Sequence changes in a nanobody designed against a bacterial Dabb family protein

The starting design is a 125-residue nanobody that sits across helices and strands of a bacterial Dabb family protein.

Starting design: QVQLVESGGGLVQAGGSLRLSCAASGFTLSTYTVAWFRRAPGKEREFVAAIGPSGRYTYYADSVKGRFTISRDHAKNTVSLQMNSLRPEDTAVYYCAAVNYRSGRGSGGSWHTYWGQGTRVTVSA

Target: MIRHIFIAPIKEGITEEKLNKEINLLKAMKDNIPEIMDLTIGKNTGWVGGENAVTMVVDLKDKEAFEAYMVHPYHVFINSINGTEDDCFVTSELYSAQIECEK

The predicted pose of the binder on its target:
């Protein structure tokens, strides 16, 4: 299976209310995108760096499911605010990676 | 310097066809997911269609499925939306968006969305 990992720093001045709204929209991807096998999201603890960021992990069956996820209307719509004033994240510093693994 | 420009909008009678084009300058669309959105007067922006970087995966809103076709031309650095059997409810400003999902350090590895300014489509009864 594919494990897609997303780590995004939060912009300065983002309220907890606005951040929680965005996290809830991201959580809802699991219910709106059938290719998602599992989704975990949370604010980074900052115990050993990585403070003021959100981490999300999305599990998908294979590369075809990942490609379908990336073009899914719900996913595209959520990402349509990237780089706008409504964006919660510092998208220039965001990191994502995909690993092949077994669960 | 970096731009998406929509073209091909206009006035058409119901049942007619239009072909919208989304052209990128200053960057290459080949690694981008490209989507069309529309906004009718007094309504929220709605998703119309999307195409992945490979061109292999497409999605359509239920309201346009079977009537609209999204395609990409890597040589021309464009994405097109062929709109057939147009209806008055298709009247809207149409926007294309290019979503960069590349990860990594620096500007070339950031998740970013480019938006066009829109092209108006009016479908008369």

Structures and binding effects here are model predictions, not experimental results. Numbering is sequential along each chain rather than by an antibody scheme.

The binder's CDR1, CDR2 and framework residues Phe37, Phe47 and Trp115 cover a largely helical stretch from target Glu64 to Ser80. CDR3 continues toward the strands, setting binder Trp111 against target Phe6 and Leu94. Each step modifies the parent sequence, meaning the best design so far.

Step 1 is p.Tyr57Ser/p.Ser103Arg. Binder Tyr57 lies against target Glu64, Glu67 and Ala68, while binder Ser103 touches target Tyr95 and hydrogen bonds to the Ser96 backbone. If these changes go ahead, the parent sequence is predicted to remain the better binder. No reliable pose emerges, so neither change can be singled out.

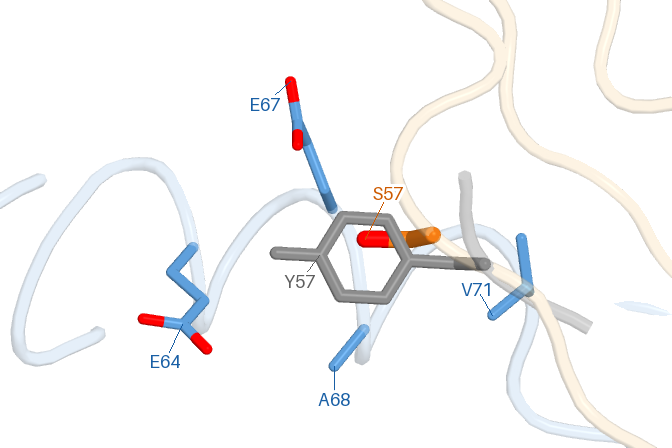
The p.Tyr57Ser change, with the old side chain gray, the new one orange, and target Glu64, Glu67, Ala68 and Val71 blue. In every panel, a dashed line is a polar contact in that particular model; the text goes by what most predictions agree on, which may be fewer bonds.

Step 2, p.Gly52Ile, replaces a CDR2 glycine that grazes target Val71. The predicted consequence for complex formation is a loss. The variant cannot be placed with confidence, but a branched side chain may crowd a spot where glycine lets the loop approach closely.

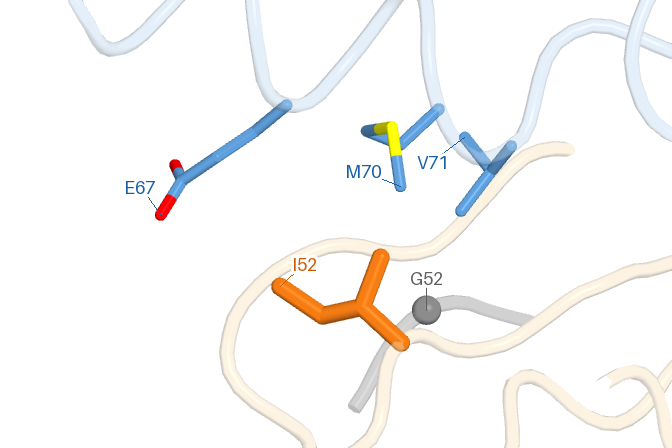
The p.Gly52Ile change beside target Glu67, Met70 and Val71.

Step 3, p.Gly106His, alters a CDR3 residue with no persistent target contact. Swap it in and the binder is expected to bind much like the parent sequence, which is retained. The histidine also finds no lasting partner, which may explain the tolerance, although other CDR3 contacts rearrange.

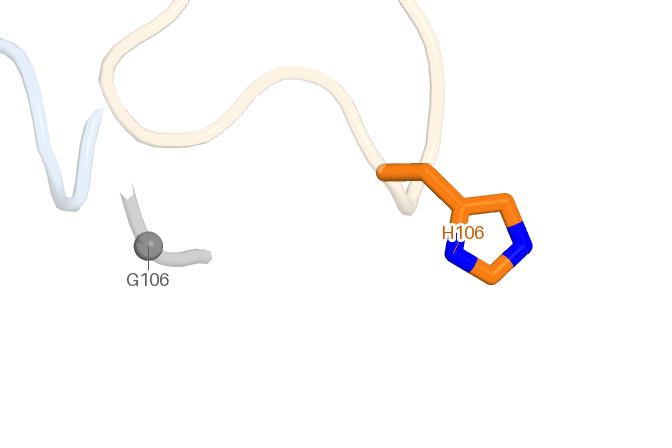
The p.Gly106His change, with the old binder overlaid on the new pose and no target residue near enough to draw.

Step 4 is p.Ser103Ile/p.Thr113Arg. Binder Ser103 and Thr113 hydrogen bond to the target backbone at Ser96 and Asn79, respectively. Predicted binding deteriorates sharply against the parent sequence. There is no dependable pose to inspect, though both changes trade a small hydroxyl side chain for bulk that may fit poorly.

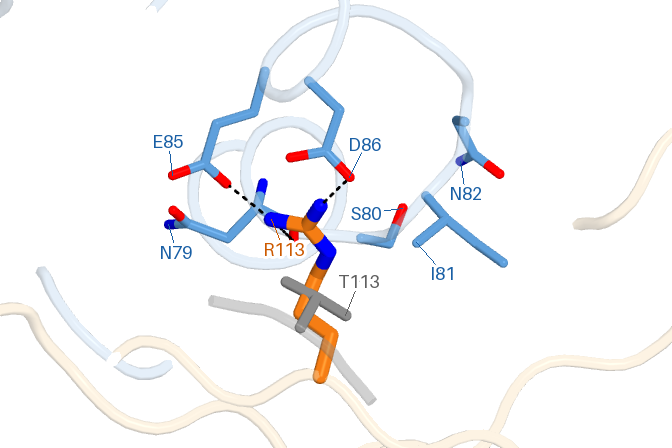
The p.Thr113Arg change near target Asn79, Ser80, Asn82, Glu85 and Asp86.

Step 5 is p.Tyr57Val/p.Thr113Ser. Binder Tyr57 covers target Glu64, Glu67 and Ala68, and binder Thr113 meets target Asn79 and Ser80. Given this pair, the model expects diminished binding. Both side chains shrink, but the pose is too uncertain for contacts to explain the result.

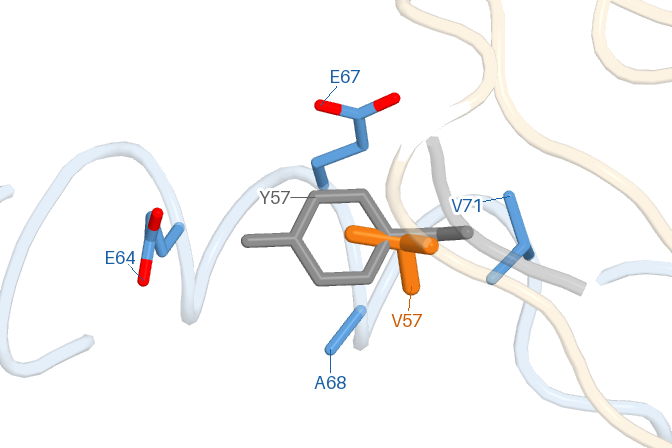
The p.Tyr57Val change beside target Glu64, Glu67, Ala68 and Val71.

Step 6 is p.Ile51Leu/p.Tyr57Gly/p.Tyr59Lys. Binder Ile51 brushes target Val71, while the two tyrosines span target Glu64, Glu67, Ala68 and Val71 through Pro73. It would seem that these changes leave predicted affinity lower. No trustworthy pose results, but removing both rings plausibly strips much of the CDR2 packing surface.

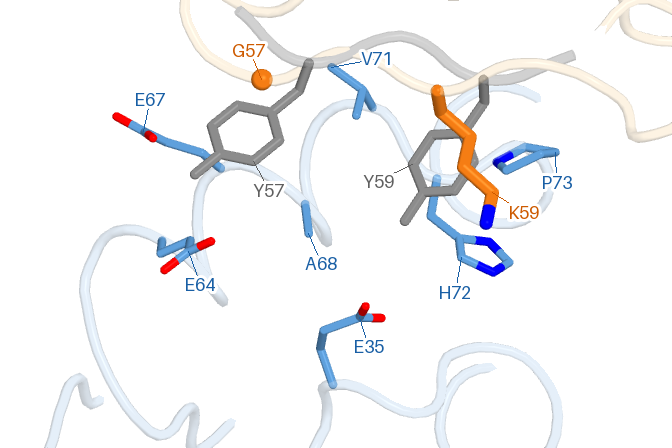
The p.Tyr59Lys and p.Tyr57Gly changes near target Glu35, Glu67, Val71, His72 and Pro73.

Step 7 is p.Val99Phe/p.Tyr101His/p.Thr113Ser. Binder Val99 scarcely reaches target Val76 and Asn79. Binder Tyr101 touches target Met70 and Asn79 and hydrogen bonds to His75, and binder Thr113 engages target Asn79 and Ser80. With these changes, the variant is predicted to outperform the parent sequence, and all three are carried forward.

Binder Phe99 now rests on target Asn79 and Ser80, binder His101 keeps only target Met70, and binder Ser113 has no regular contact. Binder residues 103 to 105 also gain contacts with target Tyr95, Ser96 and Gln98. The phenyl ring may fill space that valine leaves open, although this step does not isolate it.

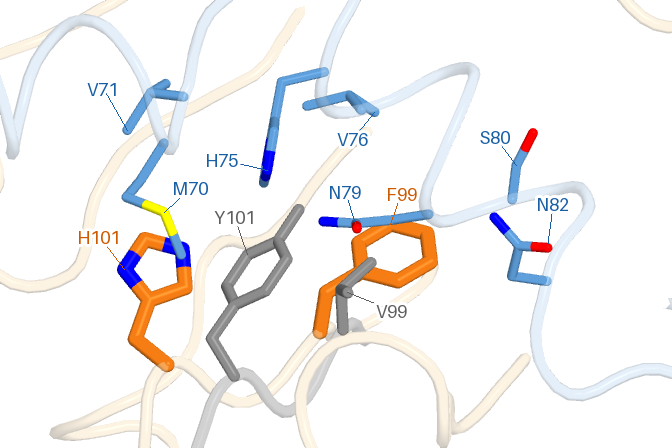
The p.Tyr101His and p.Val99Phe changes beside target Met70, His75, Val76, Asn79 and Ser80.

Step 8 is p.Gly52Val/p.Ser103Tyr. Binder Gly52 skims target Val71, and binder Ser103 now hydrogen bonds to target Ser96 and Gln98. The computed effect on binding is a loss. The valine reaches target Val71 and the tyrosine target Leu94, but the serine's bonds disappear, as does the backbone bond from binder Gly104 to target Ser96. Added packing apparently fails to replace these polar links.

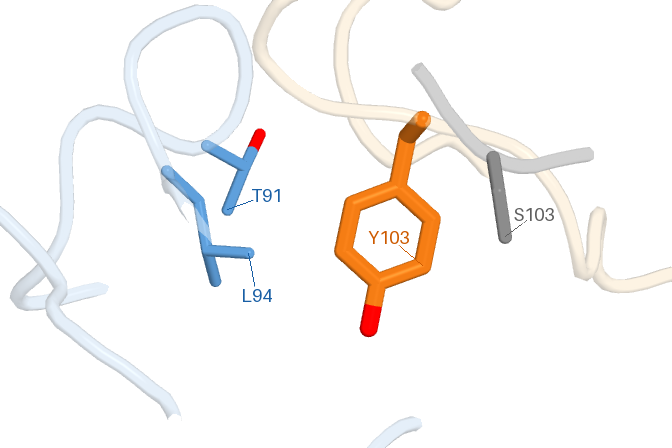
The p.Ser103Tyr change near target Thr91 and Leu94, with the old binder overlaid on the new pose.

Step 9, p.Ser103Thr, adds a methyl group to the serine that bonds to target Ser96 and Gln98. Swap it in and the binder ends up weaker in the model. Threonine still bonds to target Ser96 and touches Leu94 and Tyr95, but misses Gln98. Backbone bonds from binder Gly104 and Gly106 to the target also vanish, suggesting that even a small branch disturbs the loop's alignment.

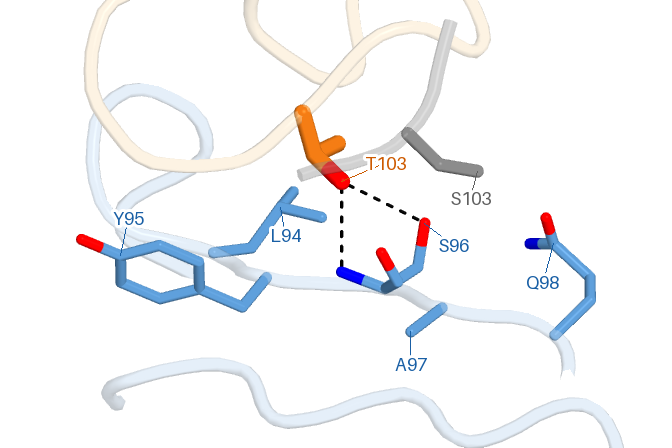
The p.Ser103Thr change along target Leu94 through Gln98.

Step 10, p.Gly104Val, replaces the glycine whose backbone pairs with that of target Ser96. Modelled binding falls far below that of the parent sequence. The valine makes no lasting contact, and its neighbors lose links to target Leu94, Tyr95 and Gln98. Glycine probably permits a backbone shape that valine cannot easily adopt.

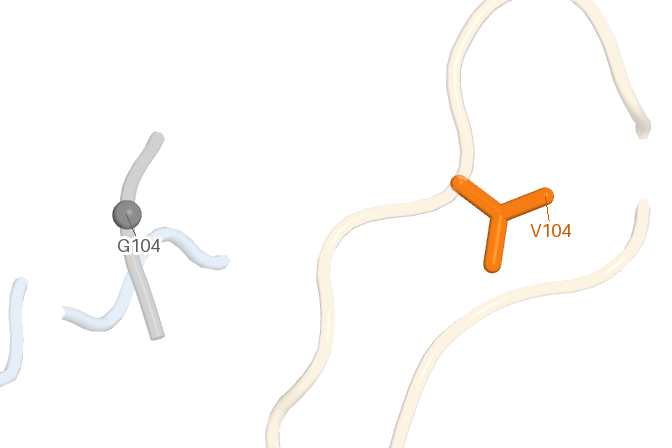
The p.Gly104Val change, with the old binder overlaid on the new pose and no target residue within drawing range.

Step 11 is p.Arg56Thr/p.Trp111Tyr. Binder Arg56 grazes target Glu64, while binder Trp111 nestles among target Phe6, Ile78, Asn79, Asn82, Phe89, Thr91 and Leu94. Given these changes, the model expects reduced binding. The threonine only brushes target Glu67. The tyrosine hydrogen bonds to target Asn79 and Thr91, but its packing narrows to Phe6 and Leu94, so the smaller ring may underfill this partly hydrophobic site.

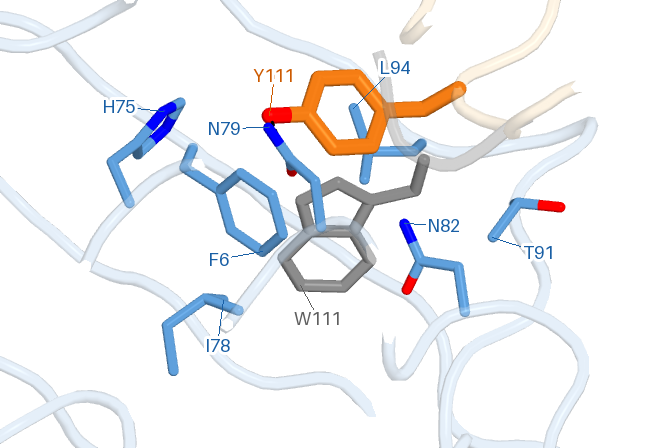
The p.Trp111Tyr change among target Phe6, Ile78, Asn79, Asn82, Thr91 and Leu94.

Step 12 is p.Tyr57Ile/p.Phe99Pro/p.His101Tyr. The outgoing tyrosine touches target Glu64, Glu67 and Ala68, the phenylalanine target Asn79 and Ser80, and the histidine target Met70. The combination appears to leave computed affinity lower. Isoleucine adds target Val71, proline loses target Ser80, and the restored tyrosine reaches only target Met70. Losing the ring at binder position 99 may outweigh new CDR2 bonds to target Glu67.

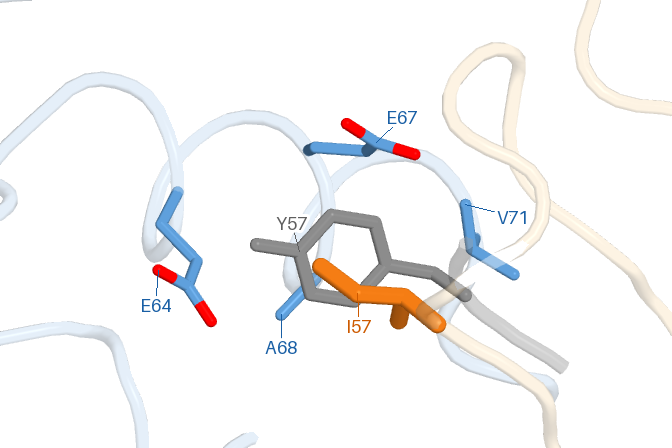
The p.Tyr57Ile change beside target Glu64, Glu67, Ala68 and Val71.

Step 13 is p.Tyr57Val/p.Arg105Ser. Binder Tyr57 sits on target Glu64, Glu67 and Ala68, and binder Arg105 leans on target Tyr95. If both go ahead, the parent sequence is predicted to be outperformed, so both are kept.

The valine exchanges target Glu64 for Val71, while binder Pro53 touches target Glu67 and binder Ser54 hydrogen bonds to it. The new serine has no stable contact here, and CDR3 loses bonds to target Leu94 and Ser96. A compact hydrophobic residue may let CDR2 settle closer. Yet the same valine is part of the predicted loss in step 5, so any benefit seems to depend on the surrounding sequence.

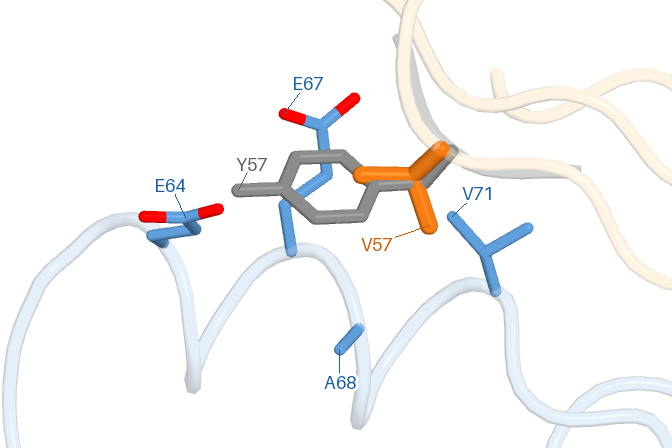
The p.Tyr57Val change facing target Glu64, Glu67, Ala68 and Val71.

Step 14, p.His112Lys, alters a CDR3 residue that has no consistent target partner. The predicted consequence for complex formation is a gain, and the lysine joins the parent sequence. It has no consistent partner either, so direct contacts do not explain the gain. Binder Ser103 and Gly104 recover their bonds to target Ser96, while binder Gly109 loses one to target Leu94, hinting at an effect on loop shape.

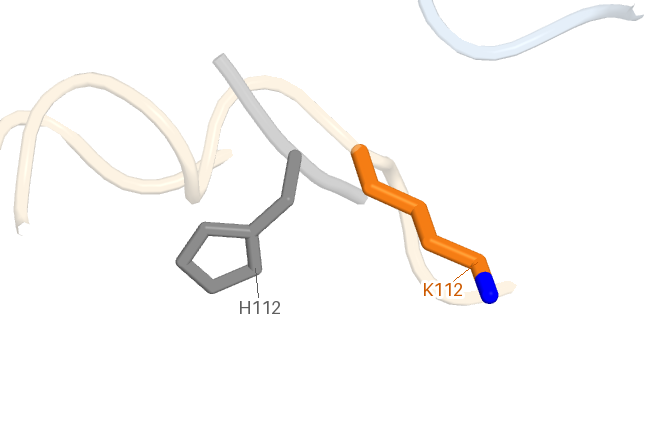
The p.His112Lys change, with no target residue close enough to draw.

Step 15 is p.Gly52Glu/p.Gly109Ala. Binder Gly52 lightly touches target Glu67 and Val71, and binder Gly109 skims target Thr91, Ser92 and Leu94. Swap these in and the binder ends up far weaker in the prediction. The alanine just reaches target Ser92. The glutamate presses against target Glu67, Met70 and Val71, and binder Pro53 and Ser54 lose contacts with that same Glu67. Repulsion between like charges probably compounds crowding, although the alanine may contribute.

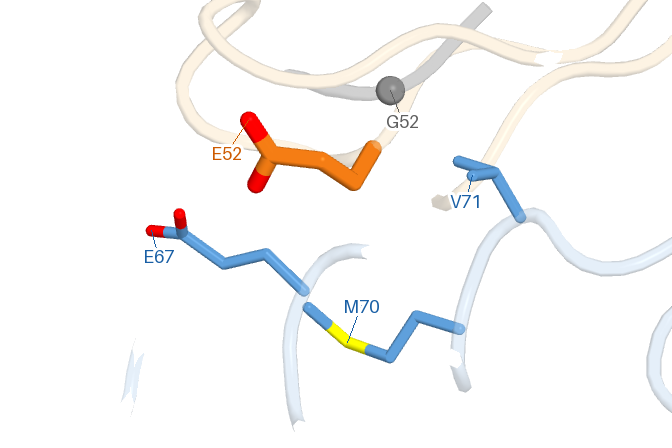
The p.Gly52Glu change beside target Glu67, Met70 and Val71.

Step 16, p.Phe99Leu, replaces the ring lying across target Val76, Asn79 and Ser80. Predicted binding deteriorates greatly against the parent sequence. Leucine retains only target Val76, the pose shifts, and binder Ser103 loses its bond to target Ser96. Hydrophobicity alone seems insufficient here, and the broad, flat ring may help seat the whole binder.

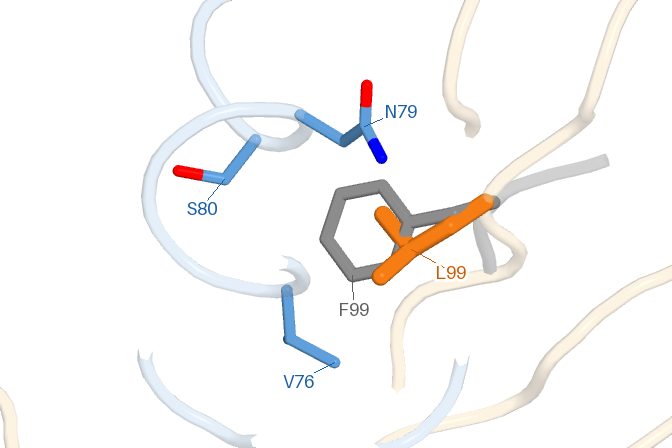
The p.Phe99Leu change beside target Val76, Asn79 and Ser80.

Step 17 is p.Pro53Tyr/p.Tyr59Met/p.Trp111Phe. Binder Pro53 touches target Glu67. Binder Tyr59 covers target Val71 through Pro73 and bonds to the Ala68 backbone, and binder Trp111 contacts target Phe6, Asn82, Thr91 and Leu94. Given these changes, the model expects greatly diminished binding. In a shifted pose, the new tyrosine adds target Lys63 and Phe66, methionine lacks the bond to target Ala68, and phenylalanine misses target Phe6 and Thr91. Any of these could contribute.

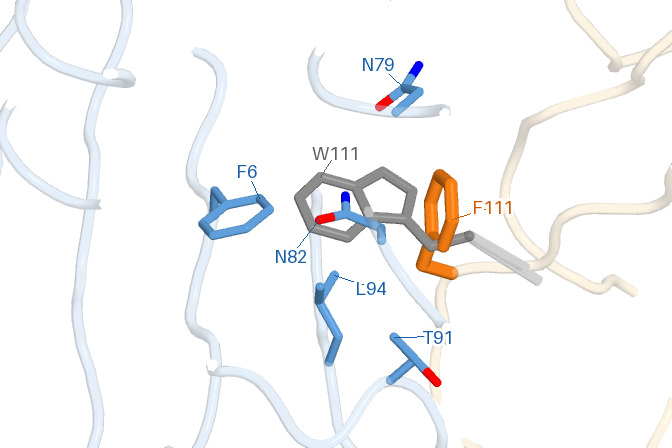
The p.Trp111Phe change among target Phe6, Asn79, Asn82, Thr91 and Leu94.

The best design overall comes from step 14 and carries p.Tyr57Val/p.Val99Phe/p.Tyr101His/p.Arg105Ser/p.His112Lys/p.Thr113Ser. It is predicted to bind far better than the starting design, with moderate confidence in the modelled interface.

Final design: QVQLVESGGGLVQAGGSLRLSCAASGFTLSTYTVAWFRRAPGKEREFVAAIGPSGRVTYYADSVKGRFTISRDHAKNTVSLQMNSLRPEDTAVYYCAAFNHRSGSGSGGSWKSYWGQGTRVTVSA

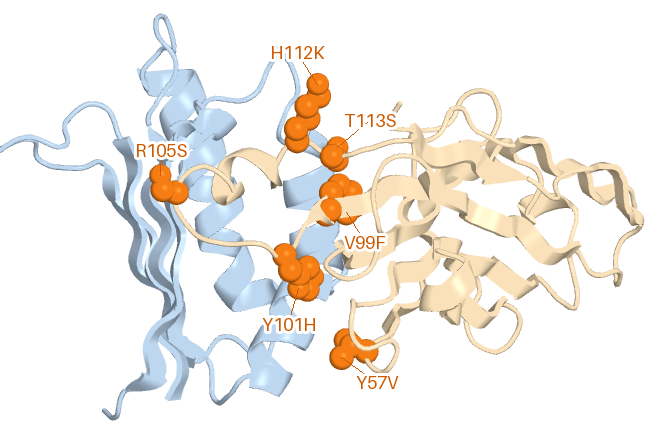
The whole final complex, with the target pale blue, the binder pale orange and side chains that differ from the start as orange spheres.

Against this target, the predictions favor large aromatic residues at two binder positions: Phe99 over target Val76, Asn79 and Ser80, and Trp111 against target Phe6 and Leu94. The evidence is more direct for Phe99, since Trp111 is never changed alone. Along the target strand, they favor a small, unbranched hydroxyl residue followed by glycine, with binder Ser103 bonding to target Ser96 and Gln98 and binder Gly104 pairing with the target backbone.

On the helical face, the favored binder keeps Tyr59 over target Val71 through Pro73, supported by its own Thr33, Phe37, Phe47 and Trp115. In this setting, compact binder Val57 accompanies hydrogen bonding from binder Ser54 to target Glu67. Binder Lys112 is also preferred, apparently for indirect reasons. The predictions argue against bulk at binder positions 52, 103 and 104, negative charge beside target Glu67, and smaller side chains at binder positions 99 and 111.